The nanobody in this run covered a helical face of Tim8 B, a mitochondrial import inner membrane translocase subunit. Phenylalanines, leucine, isoleucines and valine make much of that surface greasy, with threonines among them and glutamines and a histidine around the edges.

Target sequence: MAELGEADEAELQRLVAAEQQKAQFTAQVHHFMELCWDKCVEKPGNRLDSRTENCLSSCVDRFIDTTLAITSRFAQIVQKGGQ

Starting nanobody: QVQLQESGGGLVQPGGSLTLSCAASGYTGNTIAMGWFRQAPGKENEGVAAIAFLNGDITYADSVKGRFTISRDNAKDTVYLRMNSLKPEDTAIYYCASASLDREDFPDGIYWGQGTQVTVSS

The two are predicted to dock like this:
């Protein structure tokens, strides 16, 4: 078993942080997919046709765009003292 | 609906430290950012810190940069505010806030906790 040096420990911590960020992003997108499912999929368990895939993709894209806009505004409110 | 409960407030001497926590409960799946605001007696509400969930971006008010740290525990739906080098000017009621996205509605609402008192005095 190889012992971890200080540089190796720092690299491992960086890789773990990157995986956590990826996991957080993926979880949010999966949540958006769940929200979009009720709007785009008429029957559970059926195969996805191109119309349904396009509906889901567009719906998730709108949630991502709106999320980025709202979180940017929330940060601005914090920086400007609640205006 | 989301309910926010702050804790960790109290009395501390100048130069001291406190950590506030905010536990979110209810339907929290639509929460996309959380942050901290504060209101001192006779003053307007002001922002302190925010964290965006999608990309992890963190924002601080200039008055607290370098002294306060916001962090998030995804596993517990909890956000923390670590406050170091506290000053009498930091005395206020601290409120947790969350920004939430309605699944069909753009834009969405901000939910507020009831607040926790932080007092910095000798």
């Amino acid at each position: 078993m190889a012992e971890l040096g200080e540089a190796d420990e720092a690299e491992l911590q960086r890789l773990v942080a990157a995986e956590q960020q990826k996991a957080q992003f993926t979880a949010q997108v999966h949540h958006f997919m769940e929200l979009c499912w009720d709007k785009c999929v008429e029957k559970p368990g059926n195969r996805l046709d191109s119309r349904t895939e396009n509906c889901l993709s567009s719906c998730v894209d709108r949630f991502i765009d709106t999320t980025l806009a709202i979180t940017s505004r929330f940060a601005q409110i914090v920086q400007k003292g609640g205006q | 609906q989301v309910q926010l409960q702050e804790s960790g407030g109290g009395l501390v001497q100048p130069g001291g430290s406190l950590t506030l926590s905010c536990a979110a409960s209810g339907y929290t799946g639509n929460t996309i950012a959380m942050g901290w605001f504060r209101q001192a007696p006779g003053k307007e509400n002001e922002g302190v810190a925010a964290i965006a969930f999608l990309n992890g971006d963190i924002t601080y008010a200039d008055s607290v940069k370098g002294r306060f740290t916001i962090s998030r525990d995804n596993a517990k739906d909890t956000v923390y505010l670590r406050m170091n080098s506290l000053k009498p000017e930091d005395t206020a009621i601290y409120y947790c806030a969350s920004a939430s996205l309605d699944r069909e509605d753009f834009p969405d609402g901000i939910y507020w906790g009831q607040g926790t008192q932080v007092t910095v005095s000798s």

All structures and effects on binding described here were computed, and none was measured. Numbering is sequential along each chain and follows no antibody scheme.

At the start, the binder's A33, F37, A50, A97, A99 and I110 surrounded the target's F74. In CDR2, L54 lay against the target's F25, Q28, T67 and L68, while CDR3's L101 reached the target's F32, F63 and T66. Each design mutated the baseline, meaning the best binder up to that point.

G29R/R103P seemed to help predicted binding. In CDR1, G29 had only grazed the target's H31, whereas arginine packed against it and made a backbone hydrogen bond. In CDR3, R103 had brushed the target's L35 and D38, and proline settled onto L35, a suitably nonpolar partner. Either mutation could explain the gain, and both entered the baseline.

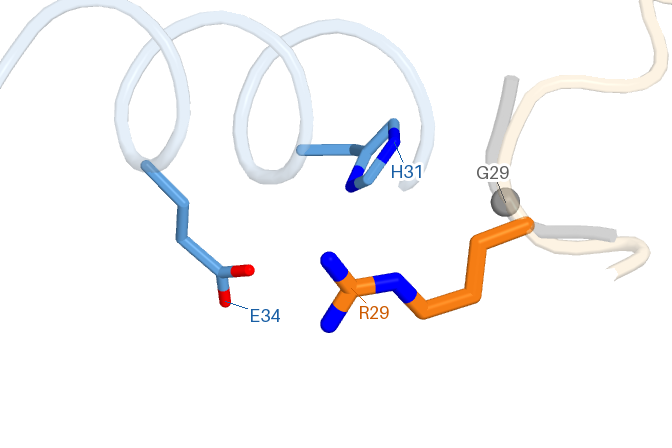
G29R beside the target's H31 and E34, with the old side chain in gray, the new one in orange and target residues in blue. In every panel, a dashed line is a polar contact in that particular model; the text counts only contacts that most of the models share.

T59E was predicted to be far looser than the baseline. This CDR2 threonine had rested on the target's A75, V78 and Q79, and with glutamate the binder had no reliable placement. A longer, charged side chain probably suited that compact, largely nonpolar spot poorly.

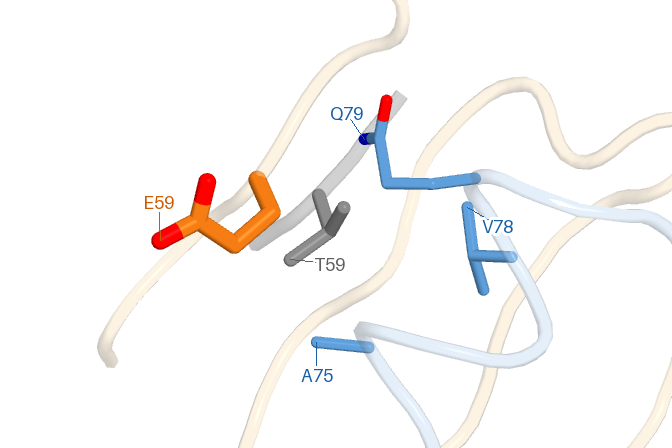
T59E with the target's A75, V78 and Q79.

The F106P variant engaged the target about as strongly as the baseline in the model. The CDR3 phenylalanine had leaned on the target's T66, and proline kept no lasting contact, so the ring apparently contributed little. The baseline stayed unchanged.

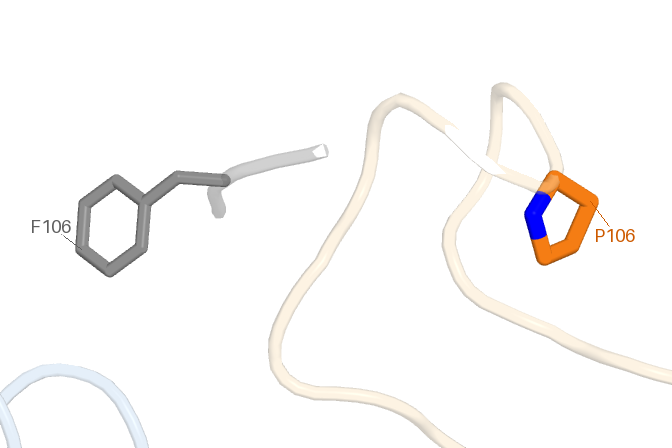
F106P, with the old binder overlaid on the new pose and no target residue near enough to draw.

L54Q/F106H seemed to hurt computed binding badly, and no dependable pose emerged. The binder's L54 had packed against the target's F25, Q28, T67 and L68, with a backbone hydrogen bond to Q21, while F106 had touched T66. Since position 106 had just tolerated proline, the likelier culprit was a polar glutamine in leucine's greasy niche, though it was never tried alone.

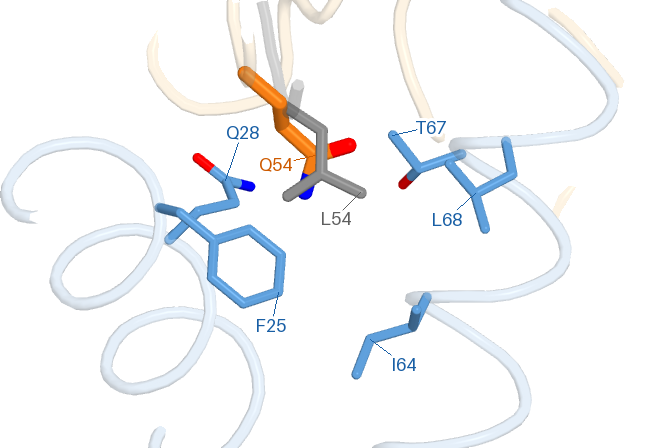
L54Q among the target's F25, Q28, I64, T67 and L68.

F53Y/A97L was likely to be much weaker than the baseline. CDR2's F53 had barely met the target's Q21, but CDR3's A97 had sat directly against the target's F74. The mutant could not be placed with confidence. Leucine may have crowded F74, although the tyrosine's added hydroxyl could not be cleared of blame.

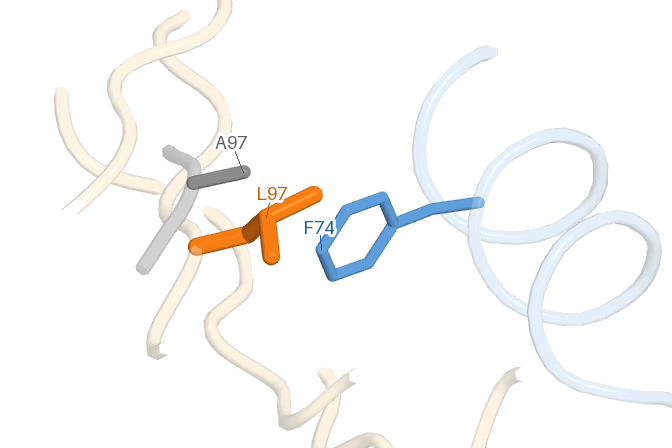
A97L next to the target's F74.

The G56L/P107V variant was predicted to hold the target less strongly. In CDR2, G56 had skimmed the target's Q21, and leucine packed on Q21 and Q24. CDR3 position 107 had no steady contact either way. Elsewhere, the binder's L101 traded the target's F32 for I70 and F106 reached the target's R62, but hydrogen bonds from the binder's N30 to H31 and L54 to Q21 vanished. Replacing a glycine and a proline may have reshaped the loops, and the pair was dropped.

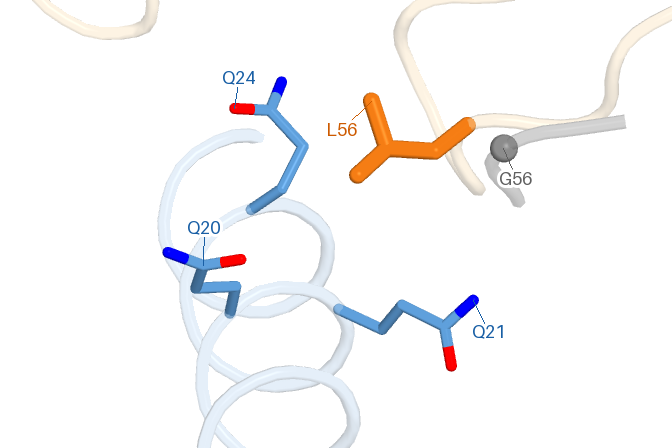
G56L alongside the target's Q20, Q21 and Q24.

T59F appeared very damaging to modelled binding. Threonine's fit against the target's A75, V78 and Q79 gave way to an uncertain pose. With a charged and an aromatic replacement both faring badly, limited room was a likelier common cause than charge alone.

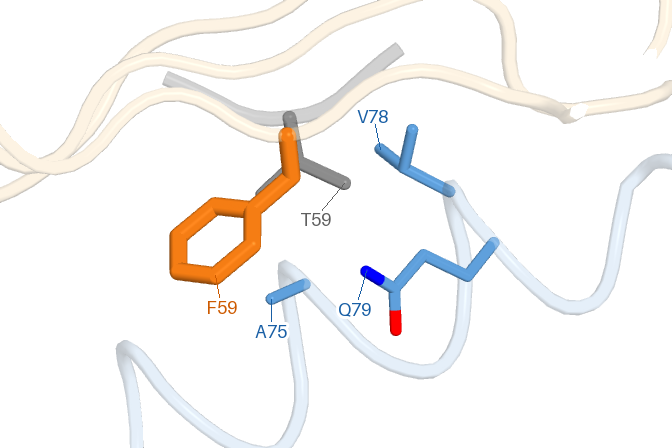
T59F with the target's A75, V78 and Q79.

I32V was predicted to be tighter and became the baseline. Both side chains at this CDR1 position packed on the target's T67, I70 and T71, so the contacts did not explain the gain. Valine keeps the branched, nonpolar shape with one carbon fewer, which perhaps sat more comfortably against the helix.

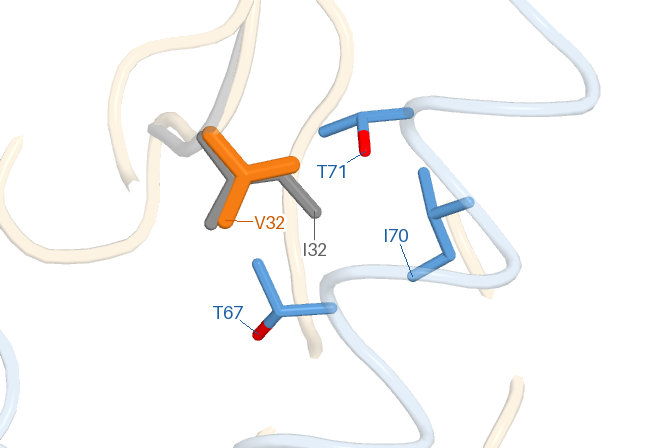
I32V against the target's T67, I70 and T71.

The F106L variant bound about as strongly as the baseline in the prediction and was not kept. Leucine gave up the ring's contact with the target's T66, while the binder's R72 and N74 gained hydrogen bonds to the target's Q24. Again the phenylalanine looked dispensable.

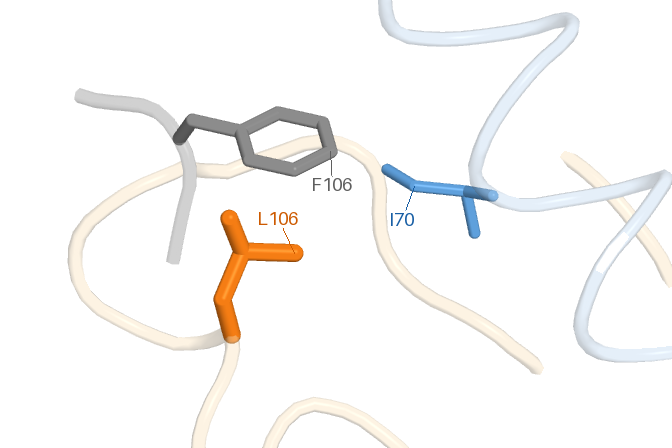
F106L near the target's I70, with the old binder overlaid on the new pose.

T31S/A33H seemed to weaken predicted binding severely, leaving no trustworthy pose. Within CDR1, T31 had only brushed the target's Q28, whereas A33 had packed on the target's F74. A bulky, polar histidine in place of that methyl group was the more plausible cause, but the mutations were not separated.

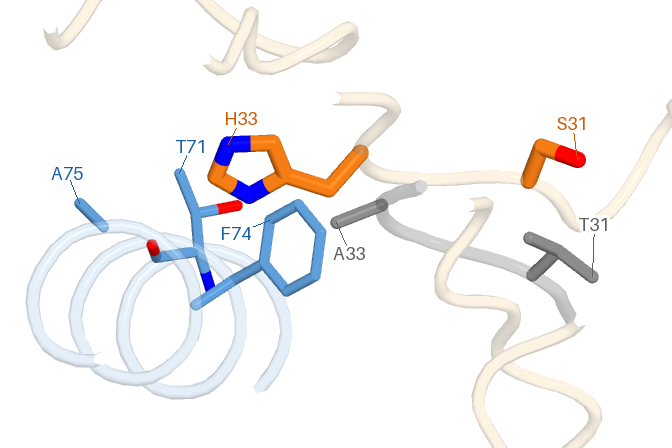
A33H and T31S, with the target's T71, F74 and A75.

N55L/A99V was probably tighter than the baseline, by the model's account. CDR2's N55 had made only glancing contact with the target's Q21 and L68. Leucine packed on F25 and L68, extending the nonpolar cover supplied by the binder's L54. In CDR3, valine stayed against the target's F74 as alanine had, while the binder's V32 lost touch with the target's I70. Better burial of greasy surface could explain the gain, though neither mutation could claim it alone. Both were carried forward.

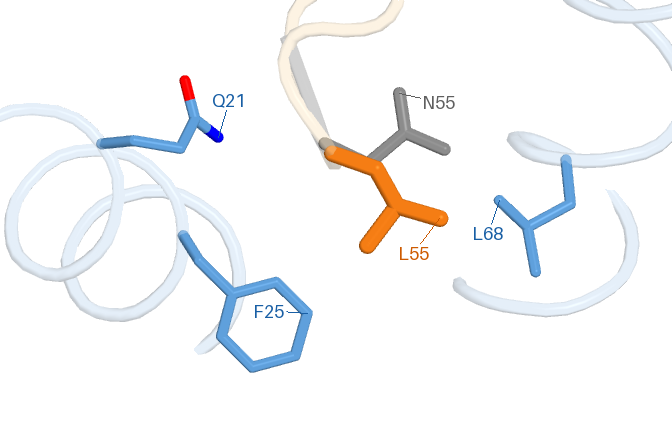
N55L with the target's Q21, F25 and L68.

The D108G variant engaged the target about as well as the baseline in the calculation. The CDR3 aspartate had grazed the target's I70, a poor partner for a charge, and glycine made no lasting contact. The binder's F106 picked up the target's F63 and T66 without evident benefit, so the baseline stood.

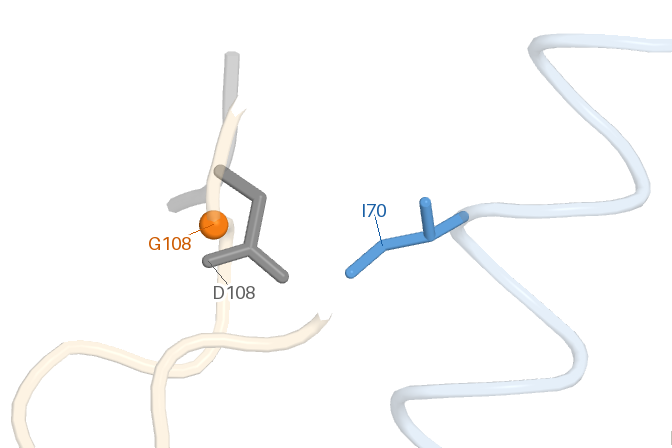
D108G near the target's I70.

D57E/F106L seemed not to matter for predicted binding and was set aside. Neither CDR2 position 57 nor CDR3 position 106 held a steady contact before or after, leaving these conservative swaps little to affect.

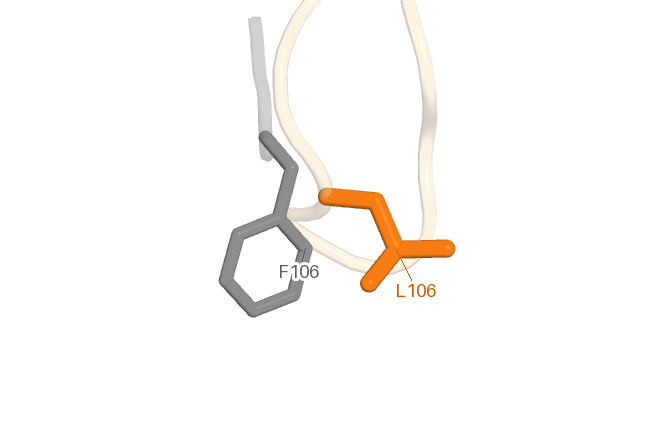
F106L, with no target residue close enough to show.

T31I was, in the model, hard to tell from the baseline. Like threonine, isoleucine only skimmed the target's Q28, so its extra hydrophobic bulk found little use. The binder's V99 and D108 gained packing on the target's I70, and its P103 on F63, but these brought no clear advantage. Threonine stayed.

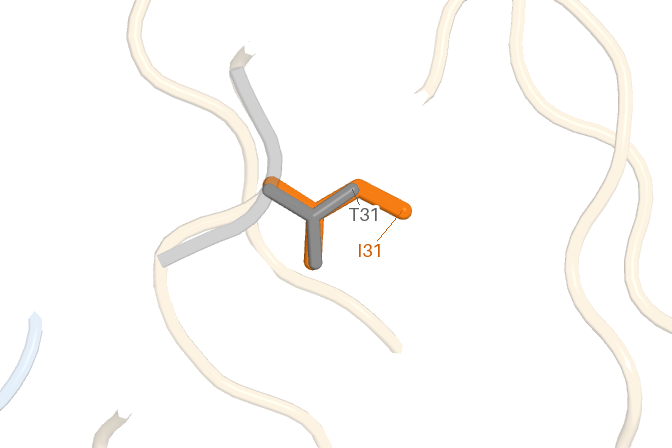
T31I, with no target residue within drawing range.

The D105T/D108E variant was expected to bind as strongly as the baseline and was not adopted. Position 105 had no stable contact as either residue, and lengthening the acid at 108 lost a faint touch on the target's I70. This part of CDR3 appeared peripheral.

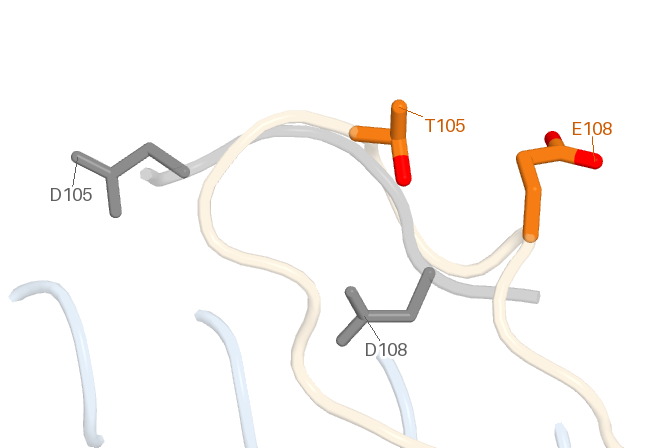
D105T and D108E, with the old binder overlaid on the new pose and no target residue nearby to draw.

D57E alone seemed to leave computed binding where it was. Neither acid made steady contact with the target, so the extra carbon presumably had nothing to reach, and the baseline was retained.

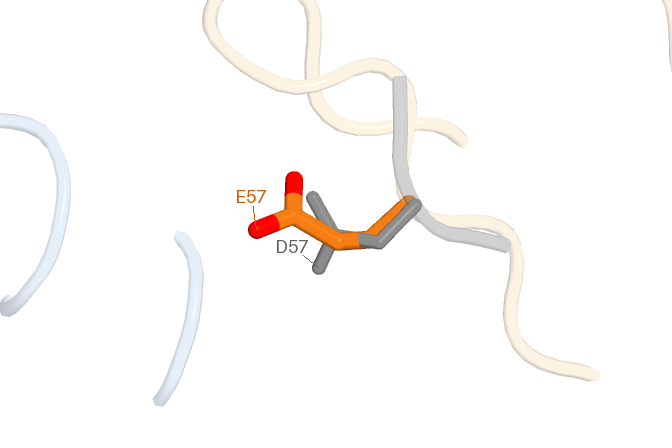
D57E, with no target residue near enough to appear.

The best design overall carried G29R/I32V/N55L/A99V/R103P. It was predicted to bind far better than the starting nanobody, with moderate confidence in the modelled interface.

Final nanobody: QVQLQESGGGLVQPGGSLTLSCAASGYTRNTVAMGWFRQAPGKENEGVAAIAFLLGDITYADSVKGRFTISRDNAKDTVYLRMNSLKPEDTAIYYCASVSLDPEDFPDGIYWGQGTQVTVSS

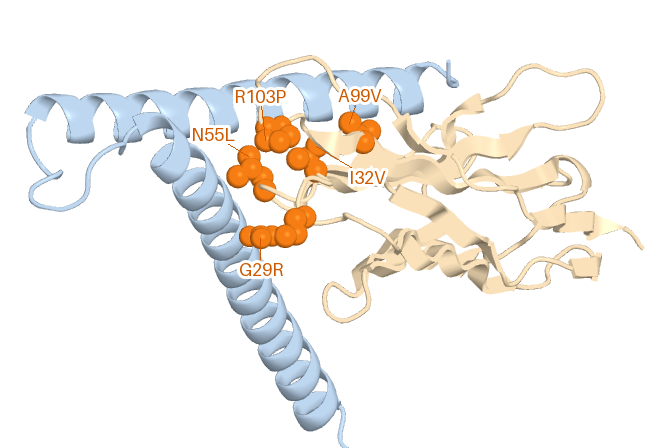
The whole final complex, with the target in pale blue, the binder in pale orange and side chains that differ from the start as orange spheres.

The predictions favored a close, nonpolar fit around the target's F74. The binder supplied it with alanines at 33, 50 and 97, valine at 99, and the larger F37 and I110. Valine at 32 suited the target's T67 and T71, and the small threonine at 59 suited A75 and Q79. Leucines at 54 and 55 covered the target's F25 and L68, while L101 met F32 and F63.

Polar side chains fitted at the rim. In the final model, the binder's R29 and N30 hydrogen-bonded to the target's H31, and R29 also formed a salt bridge with the target's E34. The binder's framework residues D62 and N74 hydrogen-bonded to the target's Q79 and Q24, respectively.

The predictions argued most clearly against a larger side chain at binder position 59. From paired mutations, and so less firmly, they also discouraged bulk at 33 or 97, a polar residue at 54, and replacing G56 and P107 together. Swaps at 57, 105, 106 and 108, along with isoleucine at 31, offered little, and extra contacts counted for less than having the right size and chemistry against the target's greasy patches.